Researcher: The target is Protein CEBPZOS from Cucujiformia, possibly just one domain of it: MLIKNPKPAVRKWLKRGAVALFVIEGASFVGSYFLWYRVNTDRDTRKYLYQNYPSVLEAYYKIGETFDSQNQIRQIDLAYWNKES

The starting design is a 94-residue minibinder: SNAHKDLMSKTTLTAVIAWLNNLIEILRHQLGSDSKSVKAFVVKHDKRIVSYGDIIVEGFEADIDELSKENRALLEEVKENLKEIRRLIAEIEQ

The two are predicted to dock like this:
């Protein structure tokens, strides 16, 4: 913050803005992180997404493949689920 | 009214503490992670959140005489959580 001692009204709005940004960004990030973590570590959760929210699972796979081109979770999951059927 | 301002401050500080605790848990999860790209993403996000937290703390401290004893204790907990986040970020980045 470049203003060391702003007027009381400006300070009040800065605090309100910071609270709003903190809550919106923090809650969204935390929710997304734990959802991602659950999806990333649990094949049954990915199977649920495959059956009910396939576009969400596709986004998950594409993001992982963008971060690491050698990511094979998609191929392993599909092979596993093909054997289950 | 003073009761209304006290309730709003308590609500704000309590919410900030709760979400800071969640961010701390995420950082602790990342200490054990092998993924440098996920670690960098989480750290970048949490540095931005800490800057919002610093502004919130400065705002409450500027009017600390208006805070109840309970809300001053909550403000100290916010500050402790921000300190812990900085410590965890430093640990991840080393």
């Amino acid at each position: 913050m470049l203003i060391k001692n702003p007027k009381p009204a400006v300070r009040k709005w800065l605090k309100r803005g910071a609270v709003a940004l903190f809550v919106i960004e923090g809650a969204s990030f935390v929710g997304s992180y734990f959802l991602w973590y659950r999806v990333n570590t649990d094949r049954d959760t990915r199977k649920y997404l495959y059956q009910n929210y396939p576009s969400v699972l596709e986004a998950y796979y594409k993001i992982g493949e963008t971060f690491d081109s050698q990511n094979q979770i998609r191929q392993i999951d599909l092979a596993y689920w093909n054997k289950e059927s | 009214s003073n009761a209304h301002k006290d309730l709003m401050s308590k609500t704000t500080l309590t919410a900030v503490i709760a979400w800071l605790n969640n961010l701390i848990e995420i950082l602790r999860h990342q200490l054990g992670s092998d993924s440098k790209s996920v670690k960098a993403f989480v750290v970048k996000h949490d540095k931005r959140i800490v800057s919002y937290g610093d502004i919130i703390v400065e705002g409450f401290e500027a009017d600390i005489d208006e805070l109840s004893k309970e809300n001053r204790a909550l403000l100290e907990e916010v500050k402790e959580n921000l300190k812990e986040i900085r410590r965890l970020i430093a640990e991840i980045e080393q």

Where does it sit?

Modeller: Its first two helices lie along a helical stretch of the target. That stretch runs from the basic R11 and K15 into a mostly hydrophobic surface, including A18, V19, F22, F29, V30, Y33 and F34, interrupted by the acidic E25. All structures and binding outcomes here are computed predictions, not experimental measurements.

Researcher: The first trial is I26W. Binder I26, in helix 1, rests against target F29, V30, Y33 and F34. Would you expect the swap to destabilise the complex?

Modeller: Yes, the complex is likely destabilised, so the start remains the parent sequence, the one each swap is made on and compared with. The variant has no reliable pose, but tryptophan may be too bulky to fit among those four residues.

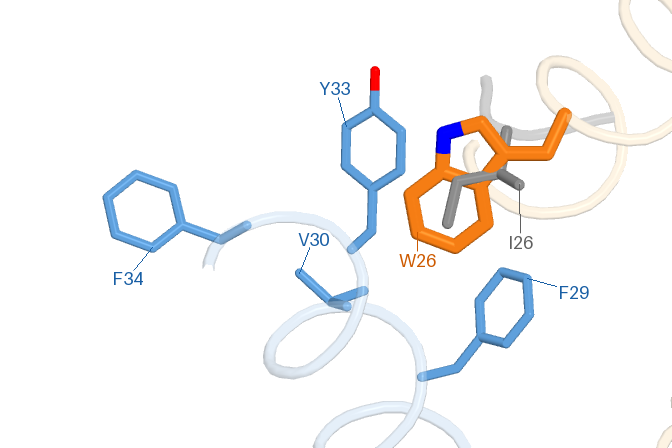
Binder I26W, with the old side chain gray, the new one orange, and target F29, V30, Y33 and F34 blue. The close-ups each come from a single predicted structure, whose polar contacts are dashed; the discussion ignores those that don't recur across predictions.

Researcher: Binder R48, in helix 2, forms a salt bridge with target E25. Tell me what R48N does to affinity.

Modeller: It lowers predicted affinity and is dropped. The new contacts are uncertain, but asparagine is short and neutral, so losing the charge pair is the likely cost.

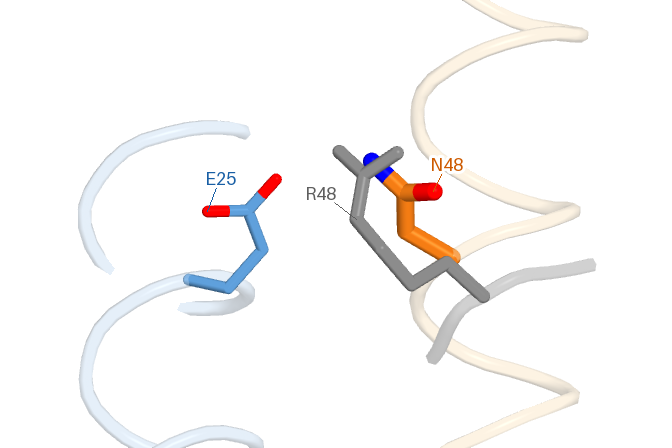
Binder R48N with target E25.

Researcher: Binder I56, in helix 2, touches target A18, V19 and F22. Is the binder worse after I56F than the parent sequence is?

Modeller: Yes, it is predicted to bind worse, so I56 stays. The variant cannot be placed with confidence. A rigid aromatic ring may fit that spot less well than a compact, branched side chain.

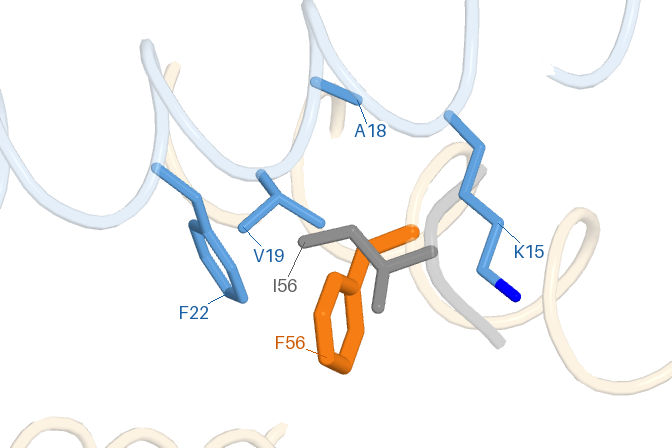
Binder I56F with target K15, A18, V19 and F22.

Researcher: Back to binder I26, among target F29, V30, Y33 and F34. How would binding shift with I26V?

Modeller: It would likely weaken, and I26 is kept. No dependable pose shows why, but valine is one carbon smaller and may leave a gap. With both a larger and a smaller residue losing, the position seems sensitive to size.

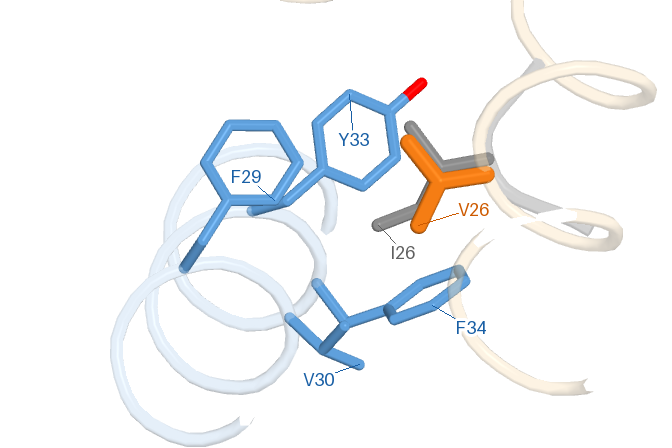
Binder I26V with target F29, V30, Y33 and F34.

Researcher: Binder T12, in helix 1, lies against target V19. Would you expect T12I to destabilise the complex?

Modeller: Yes, it probably does, so T12 stays. Isoleucine looks like a natural partner for valine, but the variant's placement is uncertain and the contacts don't explain the loss.

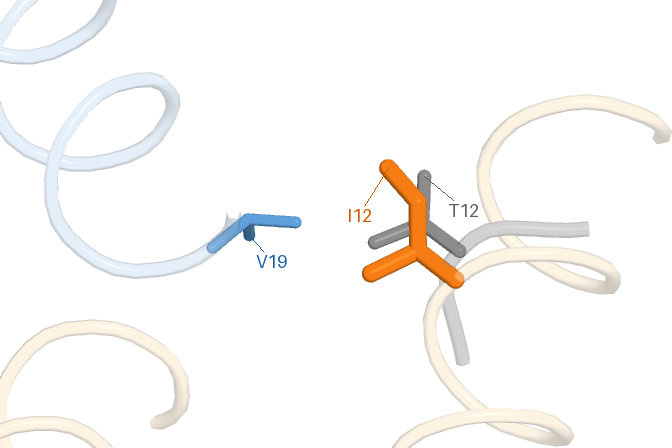
Binder T12I with target V19.

Researcher: Binder F60, in helix 2, leans on target K15. What does F60Q do to affinity?

Modeller: It is predicted to lower it, and the swap is set aside. The new geometry is unresolved. Lysine has a long hydrocarbon stem beneath its charge, which a phenyl ring may cover better than polar glutamine does.

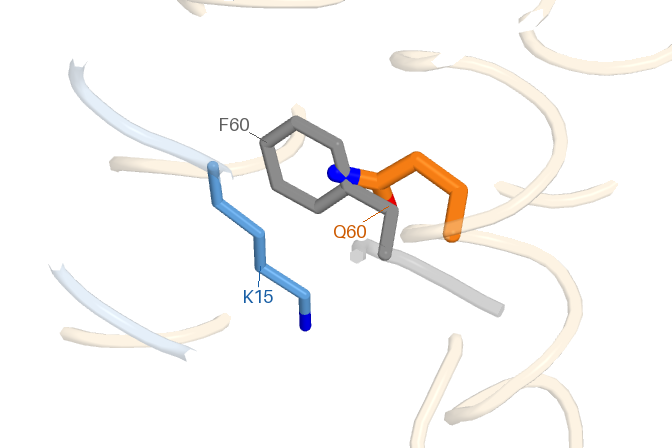
Binder F60Q with target K15.

Researcher: Binder Q30, in helix 1, hydrogen-bonds to target Y33. Does Q30V make a worse binder than the parent sequence?

Modeller: Yes, modelled binding is worse, and Q30 remains. There is no trustworthy pose, but a valine side chain cannot form that hydrogen bond, which may account for the result.

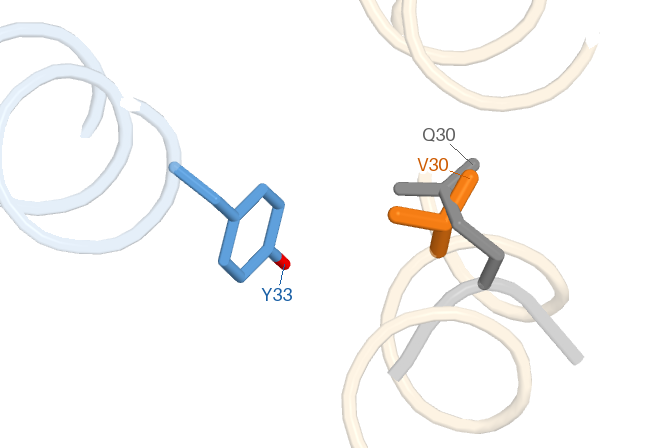
Binder Q30V with target Y33.

Researcher: How would binding shift with Q30K, which puts lysine in place of that same partner of target Y33?

Modeller: It would likely weaken, so the parent sequence is still the start. This pose is uncertain too. Lysine can donate hydrogen bonds, but it adds charge and cannot accept them. Together, the two swaps suggest that glutamine's reach and neutral amide suit this spot.

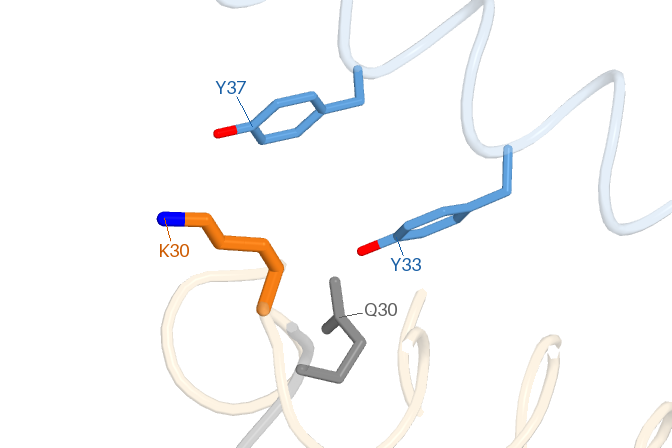
Binder Q30K with target Y33 and Y37.

Researcher: The binder's own E25, in helix 1, only grazes target F34. Would you expect E25I to destabilise the complex?

Modeller: No, the complex is likely stabilised, and E25I joins the parent sequence. Binder I25 still only grazes target F34, so the contacts explain little. Removing a charge from the edge of a hydrophobic patch may be what helps.

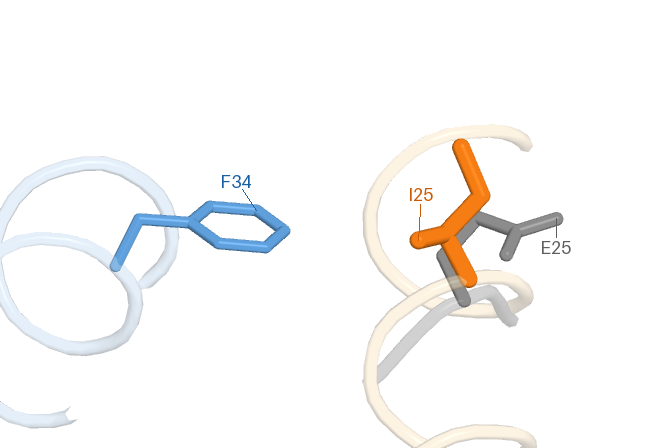
Binder E25I with target F34.

Researcher: Binder V38, in helix 2, sits against target W36. Tell me what V38L does to affinity.

Modeller: It leaves predicted affinity about the same and is not carried forward. Binder L38 still meets target W36, while binder Q30 and V42 lose their packing against target Y33. The larger side chain seems to be accommodated without net benefit.

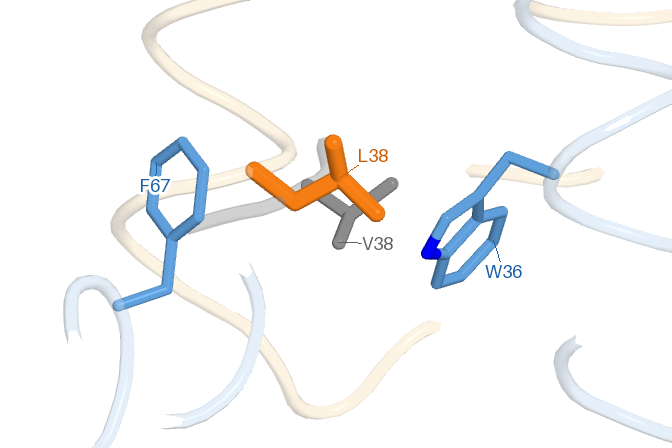
Binder V38L with target W36 and F67.

Researcher: Binder A15, in helix 1, has no consistent contact with the target. Is the binder worse after A15T than the parent sequence is?

Modeller: No, it is predicted to bind better, so the parent sequence now carries A15T and E25I. Binder T15 brushes target V23. Threonine's extra bulk may begin to fill a space that alanine leaves open, though so light a contact makes that tentative.

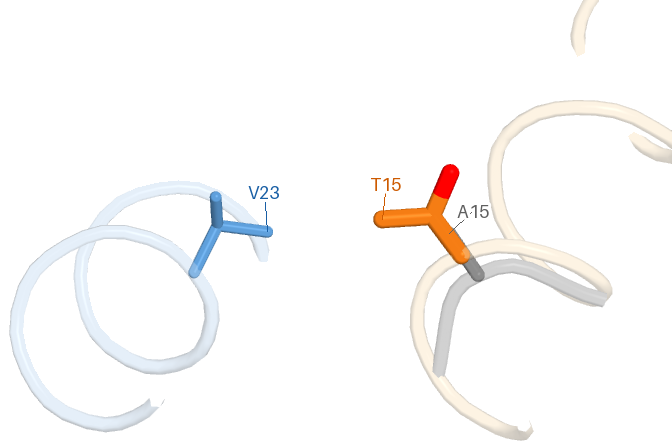
Binder A15T with target V23.

Researcher: Binder V42, in helix 2, nestles against target F29 and Y33. How would binding shift with V42R?

Modeller: It would likely weaken sharply, and V42 stays. No convincing bound arrangement emerges. Arginine probably crowds the two aromatic rings and brings a charge to a place where water cannot easily reach it.

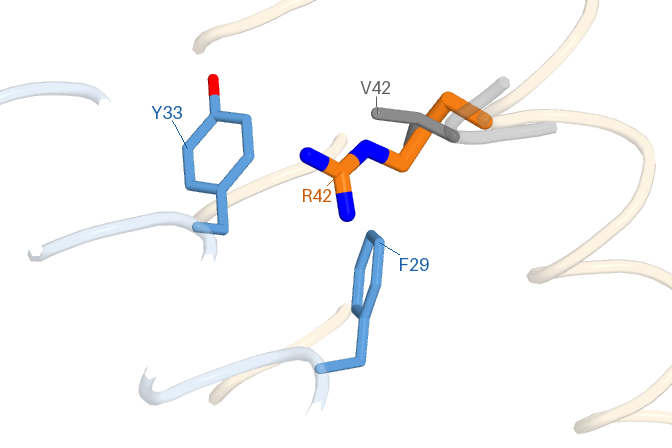
Binder V42R, laid onto the parent sequence's pose, with target F29 and Y33.

Researcher: Binder D46, one turn along helix 2, makes only glancing contact with target F29. Would you expect D46V to destabilise the complex?

Modeller: No, it likely stabilises it, and D46V enters the parent sequence. Binder V46 now packs against target F29. Elsewhere, binder I49 gains contact with target G26 and F29, and binder I25 settles onto target F34. In exchange, binder H29 loses hydrogen bonds to target Y33 and Y37, and binder F41 leaves target F29. Replacing a carboxylate with a small hydrophobic group plausibly lets the surfaces close around that ring, outweighing the losses.

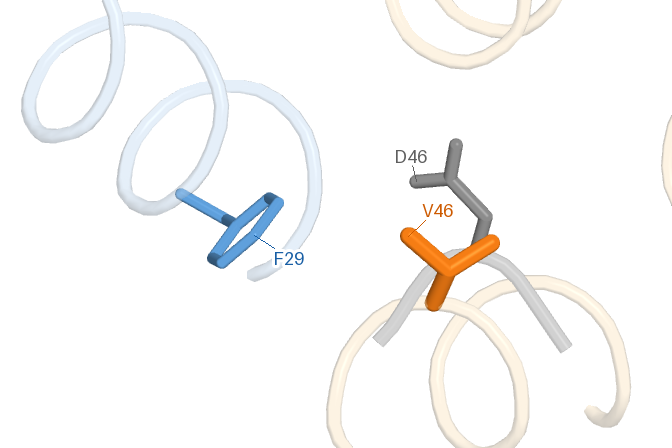
Binder D46V with target F29.

Researcher: With binder V46 now against target F29, what does V46R do to affinity?

Modeller: It lowers predicted affinity greatly, so V46 is retained. Where the arginine would lie is unclear. Valine outperforms both an acidic and a basic residue here, which suggests that target F29 favors a compact, uncharged neighbour.

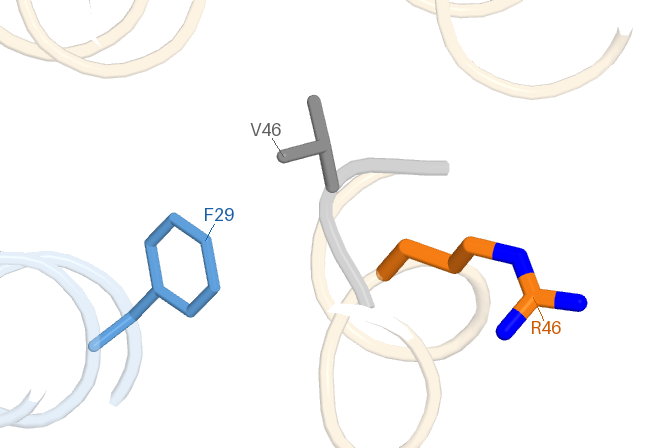
Binder V46R with target F29.

Researcher: Binder W19, in helix 1, spans target F22, A27 and V30. Is the binder worse after W19Q than the parent sequence is?

Modeller: No, it is expected to bind about the same, and the parent sequence keeps W19. Binder Q19 holds on to target F22 but loses the other two contacts. The ring's extra coverage apparently adds little, or glutamine compensates in a way the contacts don't show.

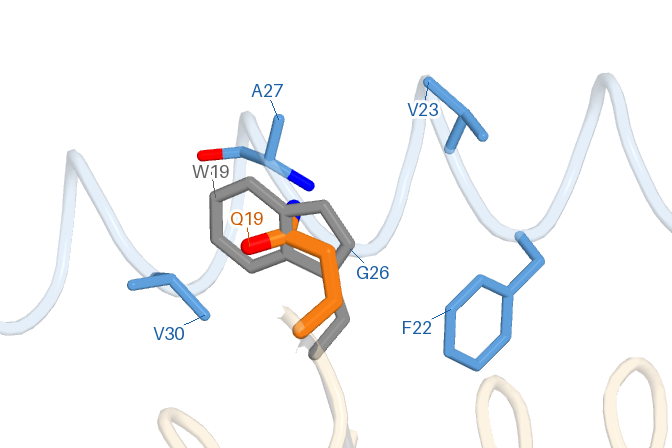
Binder W19Q with target F22, V23, G26, A27 and V30.

Researcher: In the present parent sequence, binder I26 still touches target F29, V30, Y33 and F34. How would binding shift with I26W in this background?

Modeller: It would likely weaken a great deal, so I26 stays. Again the variant has no reliable pose. Crowding remains the likely reason, and the swaps adopted since the start do not appear to make room for tryptophan.

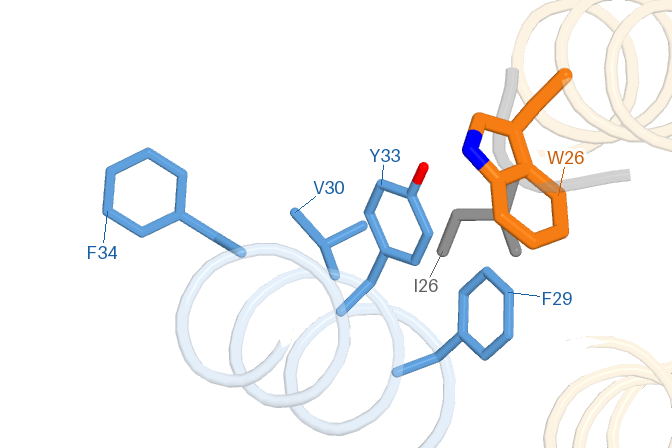
Binder I26W in the updated parent sequence, with target F29, V30, Y33 and F34.

Researcher: Which design ranks highest overall?

Modeller: The one carrying A15T, E25I and D46V. It is predicted to bind far better than the start, and its interface is modelled with confidence. Its sequence is: SNAHKDLMSKTTLTTVIAWLNNLIIILRHQLGSDSKSVKAFVVKHVKRIVSYGDIIVEGFEADIDELSKENRALLEEVKENLKEIRRLIAEIEQ

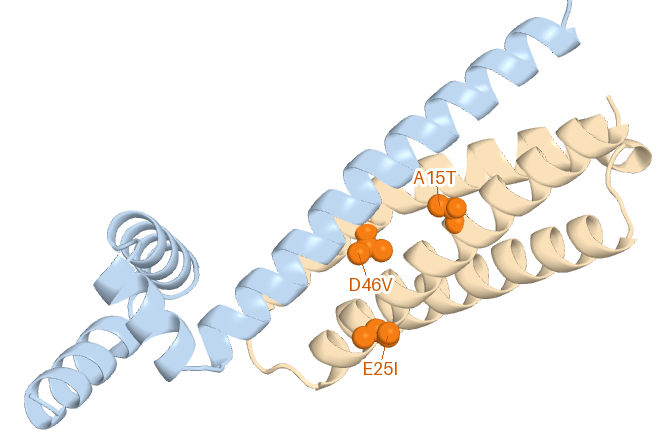
The whole final complex, with the target pale blue, the binder pale orange, and the side chains changed by A15T, E25I and D46V as orange spheres.

Researcher: So what does this target want from a binder?

Modeller: The predictions favor closely fitted aliphatic side chains around target F29, V30, Y33 and F34: isoleucine at binder position 26, valine at 42 and 46, and isoleucine at 25 on the rim. Further along, they favor binder I56 against target A18, V19 and F22, and the ring of binder F60 on target K15. Threonine is preferred to isoleucine at binder position 12 and to alanine at 15.

They also favor keeping two polar pairings, binder R48 with target E25 and binder Q30 with target Y33. Binder I49 and Y52 make broad contacts around target F22 and E25, though no swap tests them. Binder positions 19 and 38 each tolerate the one alternative tried.

The largest predicted losses come from arginine at binder position 42 or 46 and tryptophan at 26, so avoid charge and excess bulk beside target F29. Shrinking binder I26 or enlarging I56 is also disfavored: a hydrophobic side chain seems to help only when its shape suits the space.